# Minibinder mutations against a putative orphan protein

The target is a putative orphan protein from Gammaproteobacteria, or possibly one domain of it.

Target sequence: MKKSLLSAAMLAVLMTGCASQNTAPVQPTTNNDSSAQLPAWVMSPASANGYAASNCVTATGNFSVDRNHAVSLSRNTLAQNMQTKASVLEKTYQKMDSAAGNTSTGTSFEQAAKQVASVSLQKSQVEQIAVVKIAGVDQVCALVTMPKVETEKVFNVLANAAGPIDPTDKEALYKEFMSQKTAKELEKQAEALSAEMPAAPAKPAVPAQA

Starting binder sequence: GSLFDFLKKLGGDDFKDFFDEQQKYLARFADEFFGDNDRDYYRNQQKYQRAFQFLQLLFQLYQFLQERRAQ

Here is the predicted structure of the unmutated complex.
């Protein structure tokens, strides 16, 4: 088994090695401003206002269209991530109390969880817009946030549907649900993306190497 | 073993190179699928979004692992 090649190949054969200089956190370089530094939230969404998600689209030359597109995709990403949070929470509740007091948890919780994406889309707010370059391609990126109070409401709806539990356990689940990233969520997202990654383009494109 | 185990083994320079190659793949994906008159724009946009989400996930996983190593 060609384990190292196949591992990379399973993720769309991204084997072209290109040496890159390690860049400082802030890059006020004068001669290479065409490769403008990425705002930190582009690759690692975060916000003091609440749970954050971001996405980018290729620039088409129409900023209003590109902006609205990036916002829409960022809201979709946020909704997907909130569904992951709900799924993780459901599994944790099932493990904690599958034997007692929660016979209706599966049905009531599942119904509440189906509304999570819709609520997340509706309550998300645009926080930032940026025009950046990623590997020489102009992108329009958006950061959206779900205010903490709205994420808390989602948690409370799900927790009420799951039924009462020890308050200490509920507080731990709440803190985990409110977190921007946890190991459980990242692993679940990695598994989902590995199973659903699009195939590489069949037709040769412009080489990725500079 | 998986993506998580693979990323654990990478040093900072190796991750930077790997991440840069994923960015180039994303750019090639964009060039291939969002040319003029692409009538499948919506479907291709969803494929692009998943590739971009993967790139974000790689970065966040590596940051998560780096924070653990610093402790």
């Amino acid at each position: 088994m060609k384990k190292s090649l196949l591992s990379a190949a399973m993720l769309a054969v991204l084997m072209t090695g290109c040496a890159s200089q390690n860049t400082a956190p802030v890059q006020p370089t004068t001669n290479n401003d065409s490769s403008a530094q990425l705002p930190a939230w582009v690759m690692s969404p975060a916000s003091a206002n609440g749970y954050a998600a971001s996405n980018c689209v290729t620039a088409t030359g129409n900023f209003s269209v590109d902006r609205n597109h990036a916002v829409s995709l960022s809201r979709n990403t946020l909704a997907q991530n909130m569904q992951t949070k709900a799924s993780v929470l459901e599994k944790t509740y099932q493990k904690m109390d599958s034997a007692a007091g929660n016979t209706s948890t599966g049905t009531s919780f599942e119904q509440a969880a189906k509304q999570v994406a819709s609520v997340s889309l509706q309550k998300s707010q645009v926080e930032q817009i940026a025009v950046v370059k990623i590997a020489g391609v102009d992108q329009v990126c958006a950061l959206v946030t779900m205010p903490k109070v709205e994420t808390e409401k989602v948690f409370n709806v799900l927790a009420n549907a799951a039924g009462p539990i020890d308050p200490t356990d509920k507080e731990a689940l709440y803190k985990e649900f409110m977190s921007q990233k946890t190991a459980k969520e990242l692993e679940k997202q990695a598994e989902a993306l590995s199973a659903e990654m699009p195939a590489a383009p069949a037709k040769p494109a412009v080489p990725a190497q500079a | 073993g998986s993506l998580f185990d693979f990323l654990k083994k990478l040093g900072g320079d190796d991750f930077k190179d790997f991440f840069d190659e994923q960015q180039k793949y994303l750019a090639r994906f964009a060039d291939e699928f969002f040319g003029d008159n692409d009538r499948d724009y919506y479907r291709n946009q969803q494929k692009y979004q998943r590739a971009f989400q993967f790139l974000q996930l790689l970065f966040q996983l590596y940051q998560f692992l780096q924070e653990r190593r610093a402790q």

Every structure and binding outcome described here is a computational prediction, and none has been measured.

## 1. R50E and Q56N

With R50E and Q56N, computed binding falls far below that of the parent, here the starting design. In the parent, R50 forms a salt bridge with target E196, while Q56 hydrogen-bonds to target S54 and the V42 backbone and lies against M43. The mutant has no reliable pose. Glutamate could repel E196, and the shorter asparagine may not reach its partners. The parent is kept.

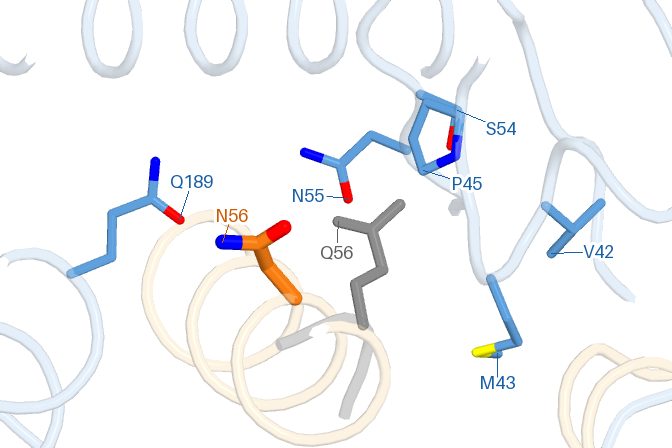
Q56N is overlaid on the parent's pose near target V42, M43 and S54, with the old side chain gray, the new one orange and target residues blue. These views use one predicted model apiece and draw its polar contacts as dashes; the text goes by what most predictions agree on, which may be fewer bonds.

## 2. Q63E and F64I

The pair Q63E and F64I is expected to help. Binder position 63 keeps its hydrogen bond to target S44, and its hydrogen bond to K181 becomes a salt bridge. Where F64 touches target A183 and L186, I64 meets K181, T182 and A183. The binder shifts, bringing its Q60 against K181 too. Charge pairing and a more compact hydrophobic side chain may both contribute. This mutant becomes the parent.

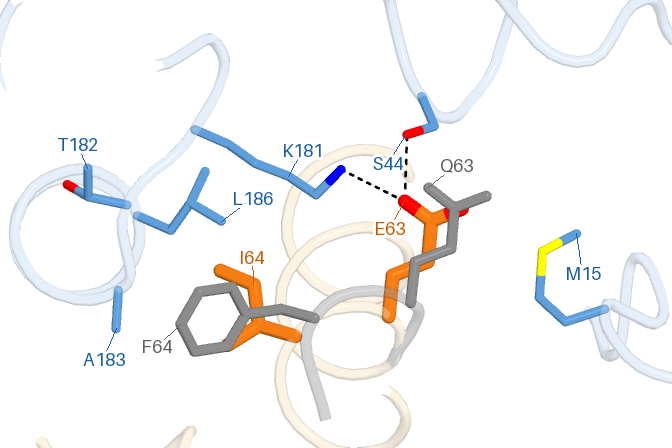
Q63E and F64I are shown with target S44, K181, T182, A183 and L186.

## 3. A30S and D31R

Computed binding goes up with A30S and D31R. A30 rests on target V137, whereas S30 uses its hydroxyl to hydrogen-bond to T58. D31 has no stable partner, but the longer R31 reaches the target's A135 backbone and lies along V137. In the altered pose, binder F19 and A27 also gain contacts with target M43 and V137, respectively. The second helix thus appears better anchored, and both mutations are carried forward.

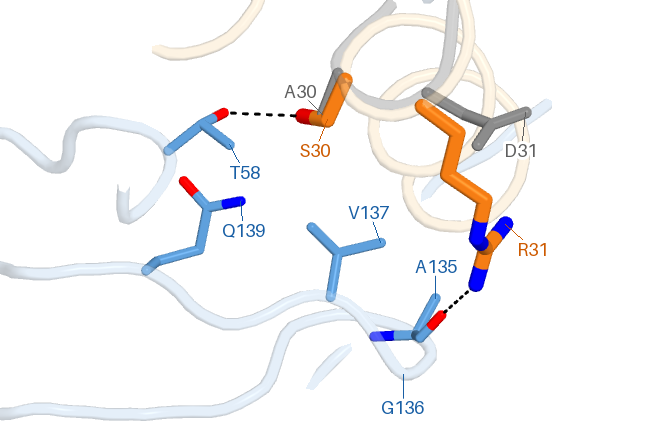
A30S and D31R are shown near target T58, A135 and V137, with the old binder overlaid on the new pose.

## 4. Y25F and L26V

The Y25F, L26V mutant is inferior by the score. Y25 touches target V13, a contact that F25 does not maintain, and position 26 has no consistent partner in either design. As the binder moves, its R50 gains a salt bridge with target E196, but S30 stops packing against T58. The lost packing may account for the decline. Neither mutation is retained.

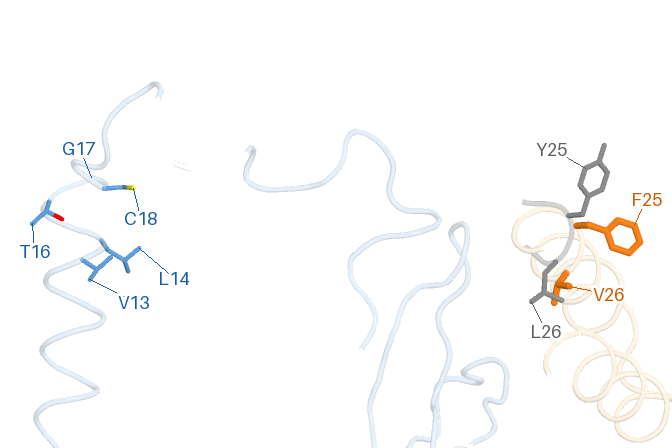
Y25F and L26V are shown near target V13, L14 and T16.

## 5. Q22L and L57I

Together, Q22L and L57I are expected to hurt. Q22 lies against target L14 and M15, while L22, despite being hydrophobic, finds no lasting contact. I57 keeps the leucine's contacts with target L186, Q189 and A190 but misses L193, and binder A27 leaves target V137. The interface shrinks in several places, so the cost cannot be assigned to one mutation. The parent stays.

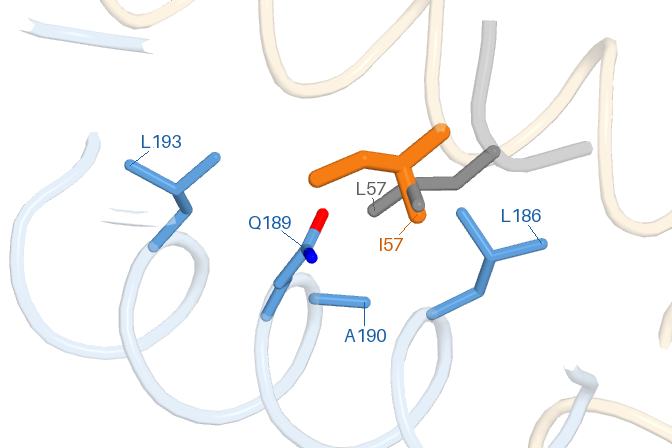
L57I is shown with target L186, Q189, A190 and L193.

## 6. D20S and Q56Y

D20S with Q56Y sends computed binding sharply down. No dependable pose emerges. In the parent, D20 only grazes target A19, which makes Q56 the likelier cause: a bulky tyrosine probably cannot reproduce the amide's hydrogen bonds to target V42 and S54. Together with mutant 1, this suggests a site suited to glutamine's length and shape, although neither mutant changes it alone. Both mutations are dropped.

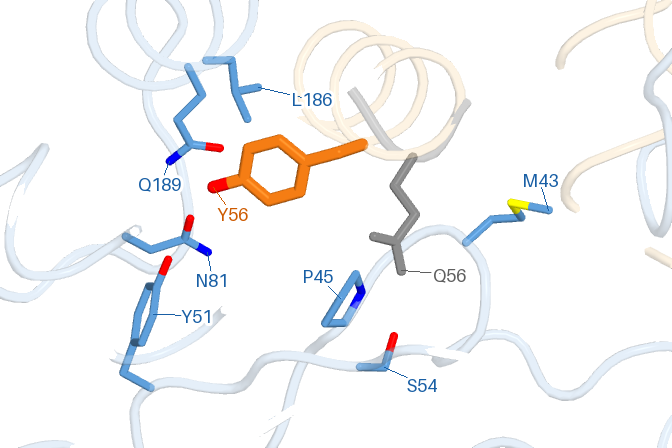
Q56Y is overlaid on the parent's pose near target M43, P45 and S54.

## 7. Q22L and L61K

By the score, the combination of Q22L and L61K is far inferior. The parent's Q22 contacts target L14 and M15, and its L61 contacts L186, but the mutant cannot be placed with confidence. Because Q22L also appears in the milder decline of mutant 5, suspicion falls on K61, which would bring a charge against a hydrophobic target residue. The parent is unchanged.

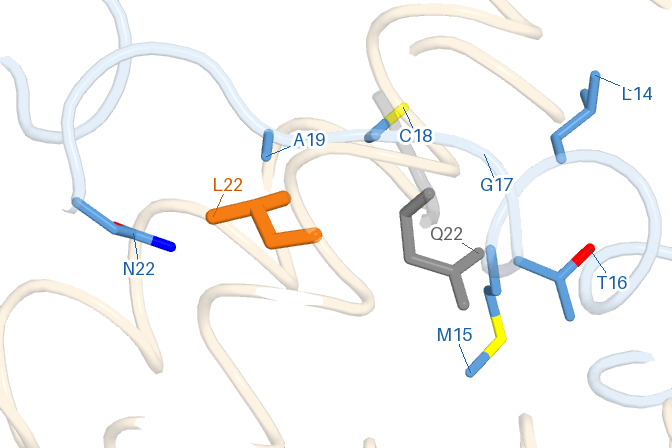
Q22L is overlaid on the parent's pose near target L14 and M15.

## 8. K16L and E63D

K16L and E63D are expected to hurt considerably. Position 16 makes no regular target contact before or after. D63 preserves the salt bridge with target K181 but loses the hydrogen bond to S44. The pose changes, and despite some new contacts, binder F19 leaves target M43 and F4 loses its backbone hydrogen bond to E187. Glutamate's extra carbon may be what lets one side chain span S44 and K181. The mutant is discarded.

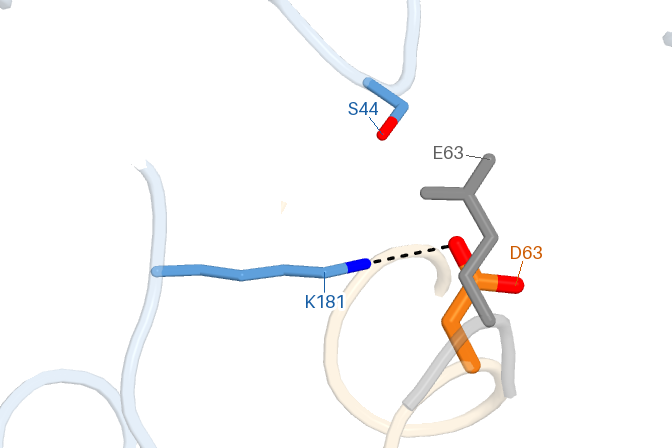
E63D is shown with target S44 and K181.

## 9. L10F, L57I and F59Y

The triple mutant L10F, L57I, F59Y is superior by the score. Loop position 10 still has no persistent target contact, I57 again gives up target L193, and Y59 lies on M43 and S44 just as F59 does. The binder also shifts and loses some packing at S30 and L55, so the contacts do not explain the gain. L57I has now appeared in both a decline and an improvement, leaving its own effect unresolved. All three mutations pass into the new parent.

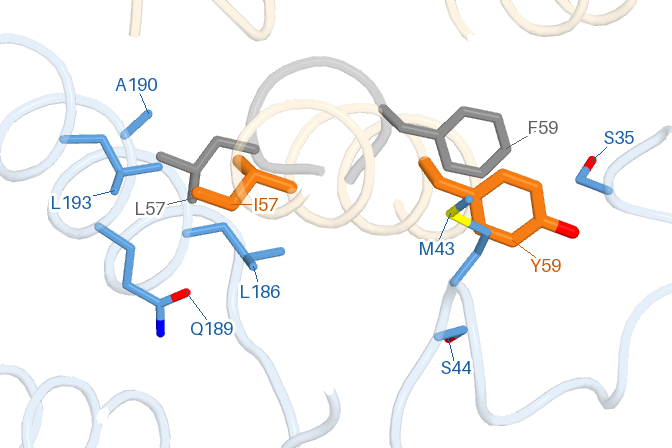
L57I and F59Y are shown with target M43, S44, L186, Q189, A190 and L193.

## 10. E21V and I64F

Computed binding drops steeply with E21V and I64F. Neither residue at position 21 engages the target consistently. F64 retains the isoleucine's contacts with target K181, T182 and A183 and adds L186, but the binder moves, separating its L61 from target A183 and its F54 from L14. The larger ring may displace neighboring contacts, and valine may weaken the binder's helix. The parent keeps E21 and I64.

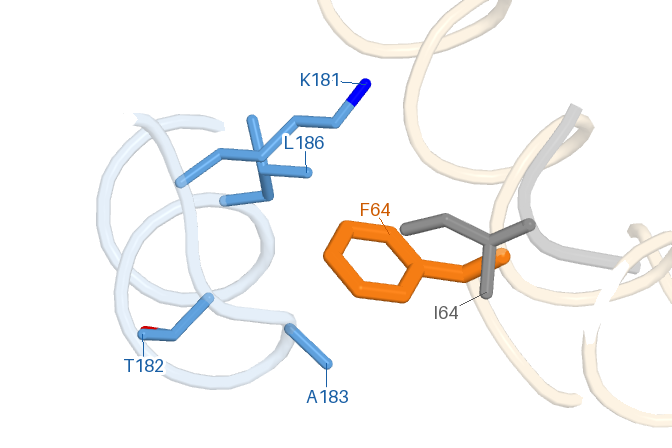
I64F is shown with target K181, T182, A183 and L186.

## 11. A27W, Q45V and F52P

A27W, Q45V and F52P together are expected to do substantial harm. The mutant yields no trustworthy complex. In the parent, A27 sits against target A135 and V137, Q45 against H69, and F52 against M43, N55 and C56. Proline removes that aromatic surface and probably disrupts the third helix, while tryptophan may be too large for alanine's place. None of the three is adopted.

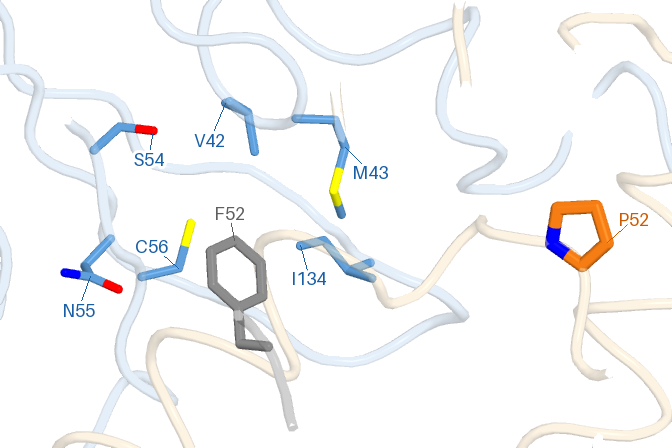
F52P is overlaid on the parent's pose near target M43, N55 and C56.

## 12. F19Q and R50F

The mutant carrying F19Q and R50F is markedly inferior by the score. F19 contacts target M43, whereas the polar Q19 only brushes L38 and A40. F50 still lies against target L193 and M197, but loses the arginine's packing and backbone hydrogen bond with E196. Binder F18 takes over contact with M43 in a shifted pose, while S30 loses its hydrogen bond to target T58. The new packing apparently fails to compensate, and the parent stands.

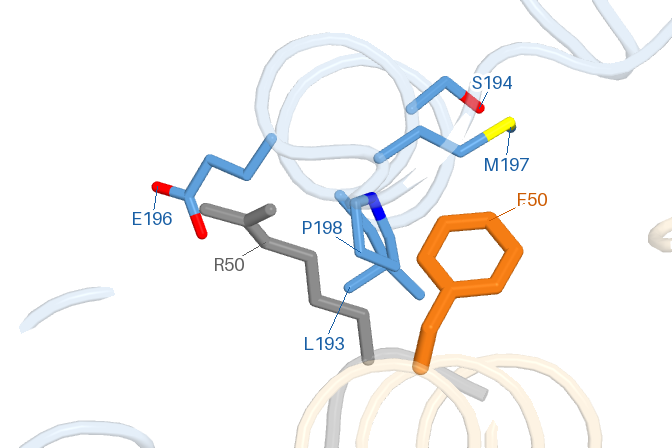
R50F is shown with target L193, E196 and M197.

## 13. Q23M and F34L

Q23M and F34L raise computed binding. Q23 touches only target I134, while M23 also reaches D33, S34, S35, L38 and M43. Binder L34 keeps the phenylalanine's contact with target T58 and adds T60. The pose adjusts, and binder D20 now hydrogen-bonds to target S34 and S35, although a few packing contacts disappear elsewhere. Flexible, nonpolar methionine seems well suited to this uneven surface, but its effect is not isolated. This mutant is the next parent.

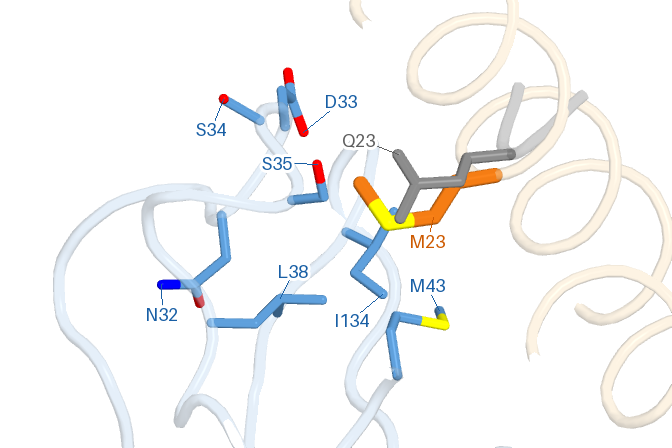
Q23M is shown with target D33, S34, S35, L38, M43 and I134.

## 14. D20E, L61H and I64Q

A large fall in computed binding follows D20E, L61H and I64Q. E20 touches target A135 in place of the aspartate's hydrogen bonds to S34 and S35. H61 gives up target A183 and L186 and scarcely reaches E187, while Q64 loses the K181 to A183 stretch altogether. New contacts from binder Y48 do not make up the difference. As in mutant 7, polar residues seem poorly suited to this end of the third helix. The parent is retained.

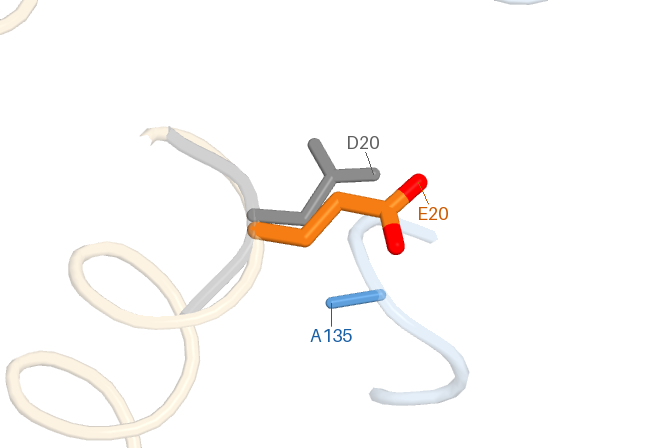
D20E is shown near target A135, with the old binder overlaid on the new pose.

## 15. L3V and R68I

L3V combined with R68I is expected to hurt badly. No convincing pose is found, although the parent's L3 only skims target E187 and A190, and its R68 only skims A183. Such marginal contacts do not explain the result. Both new residues are beta-branched and might destabilize the binder's helices. Neither is kept.

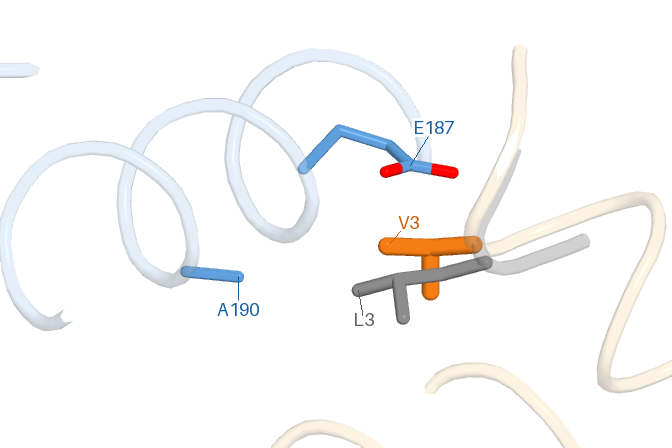
L3V is overlaid on the parent's pose near target E187 and A190.

## 16. Q45E and F54M

With Q45E and F54M, computed binding stays about level. E45 rests on target H69 as Q45 does, and M54 keeps the phenylalanine's contact with A190 while adding L193. Meanwhile, hydrogen bonds are lost between binder Q53 and target T77, and between the binder's F4 backbone and target E187. The gains and losses may roughly cancel. The parent remains in place.

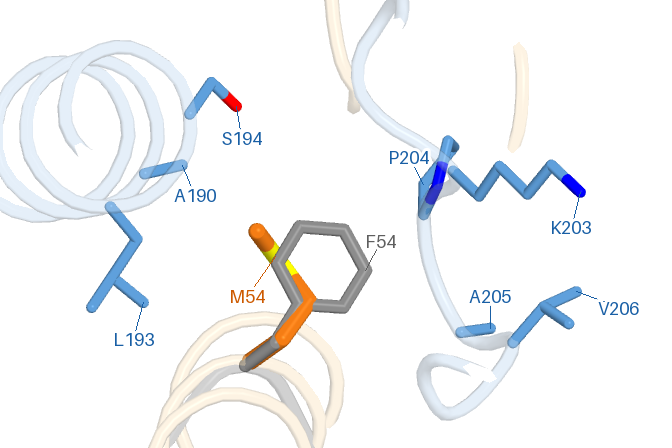
F54M is shown with target A190 and L193.

## 17. S2Y and Q22N

The S2Y, Q22N mutant is inferior to the parent by the score. S2 and Q22 make only glancing contacts with target E187 and V206, respectively. Y2 grazes target P204, and N22 has no stable partner. In the shifted pose, binder D20 loses a hydrogen bond to target S34, and M23 leaves D33 and S34, so the cost is probably indirect. The mutations are not carried forward.

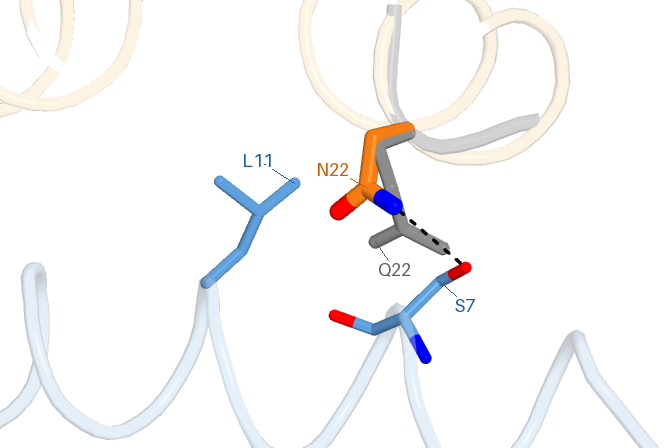
Q22N is shown near target S7 and L11, with the old binder overlaid on the new pose.

## Final design and target preferences

Mutant 13 is the best design overall, with a confidently modelled interface and computed binding far above that of the start. It carries L10F, Q23M, A30S, D31R, F34L, L57I, F59Y, Q63E and F64I.

Final sequence: GSLFDFLKKFGGDDFKDFFDEQMKYLARFSREFLGDNDRDYYRNQQKYQRAFQFLQILYQLYEILQERRAQ

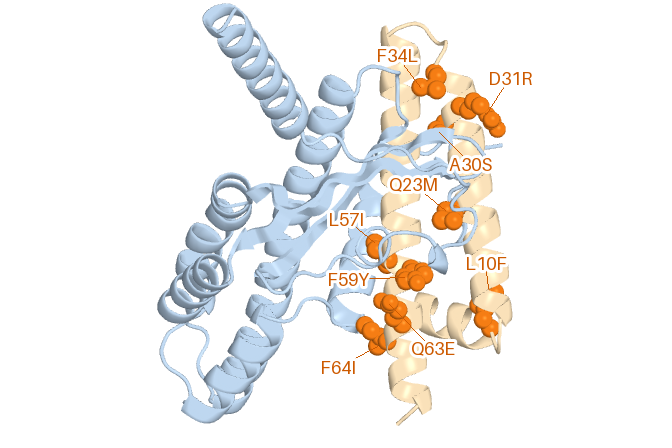
The final complex is shown with the target pale blue, the binder pale orange and the side chains that differ from the start as orange spheres.

Every mutant changes several residues, so preferences at single positions are inferences. On the binder's third helix, the predictions favor glutamine at 56 to hydrogen-bond to target V42 and S54, glutamate at 63 to span S44 and K181, and arginine at 50 beside E196. Aromatic residues at binder positions 52 and 59 cover target M43. Aliphatic residues at 57, 61 and 64 suit the target surface from K181 to A190, while position 54 appears to tolerate phenylalanine or methionine.

On the second helix, the predictions favor F19 and M23 around target M43, and D20 as a hydrogen-bond partner for target S34 and S35. A small residue at binder position 27 and arginine at 31 lie against target V137, while binder S30 and L34 engage T58.

The predictions argue against resizing binder Q56, shortening E63, replacing R50 with an acidic or aromatic residue, placing polar groups at 19, 61 or 64, and putting proline in the third helix. Even binder residues with little target contact deserve care, since changing them can move the binder away from its main partners.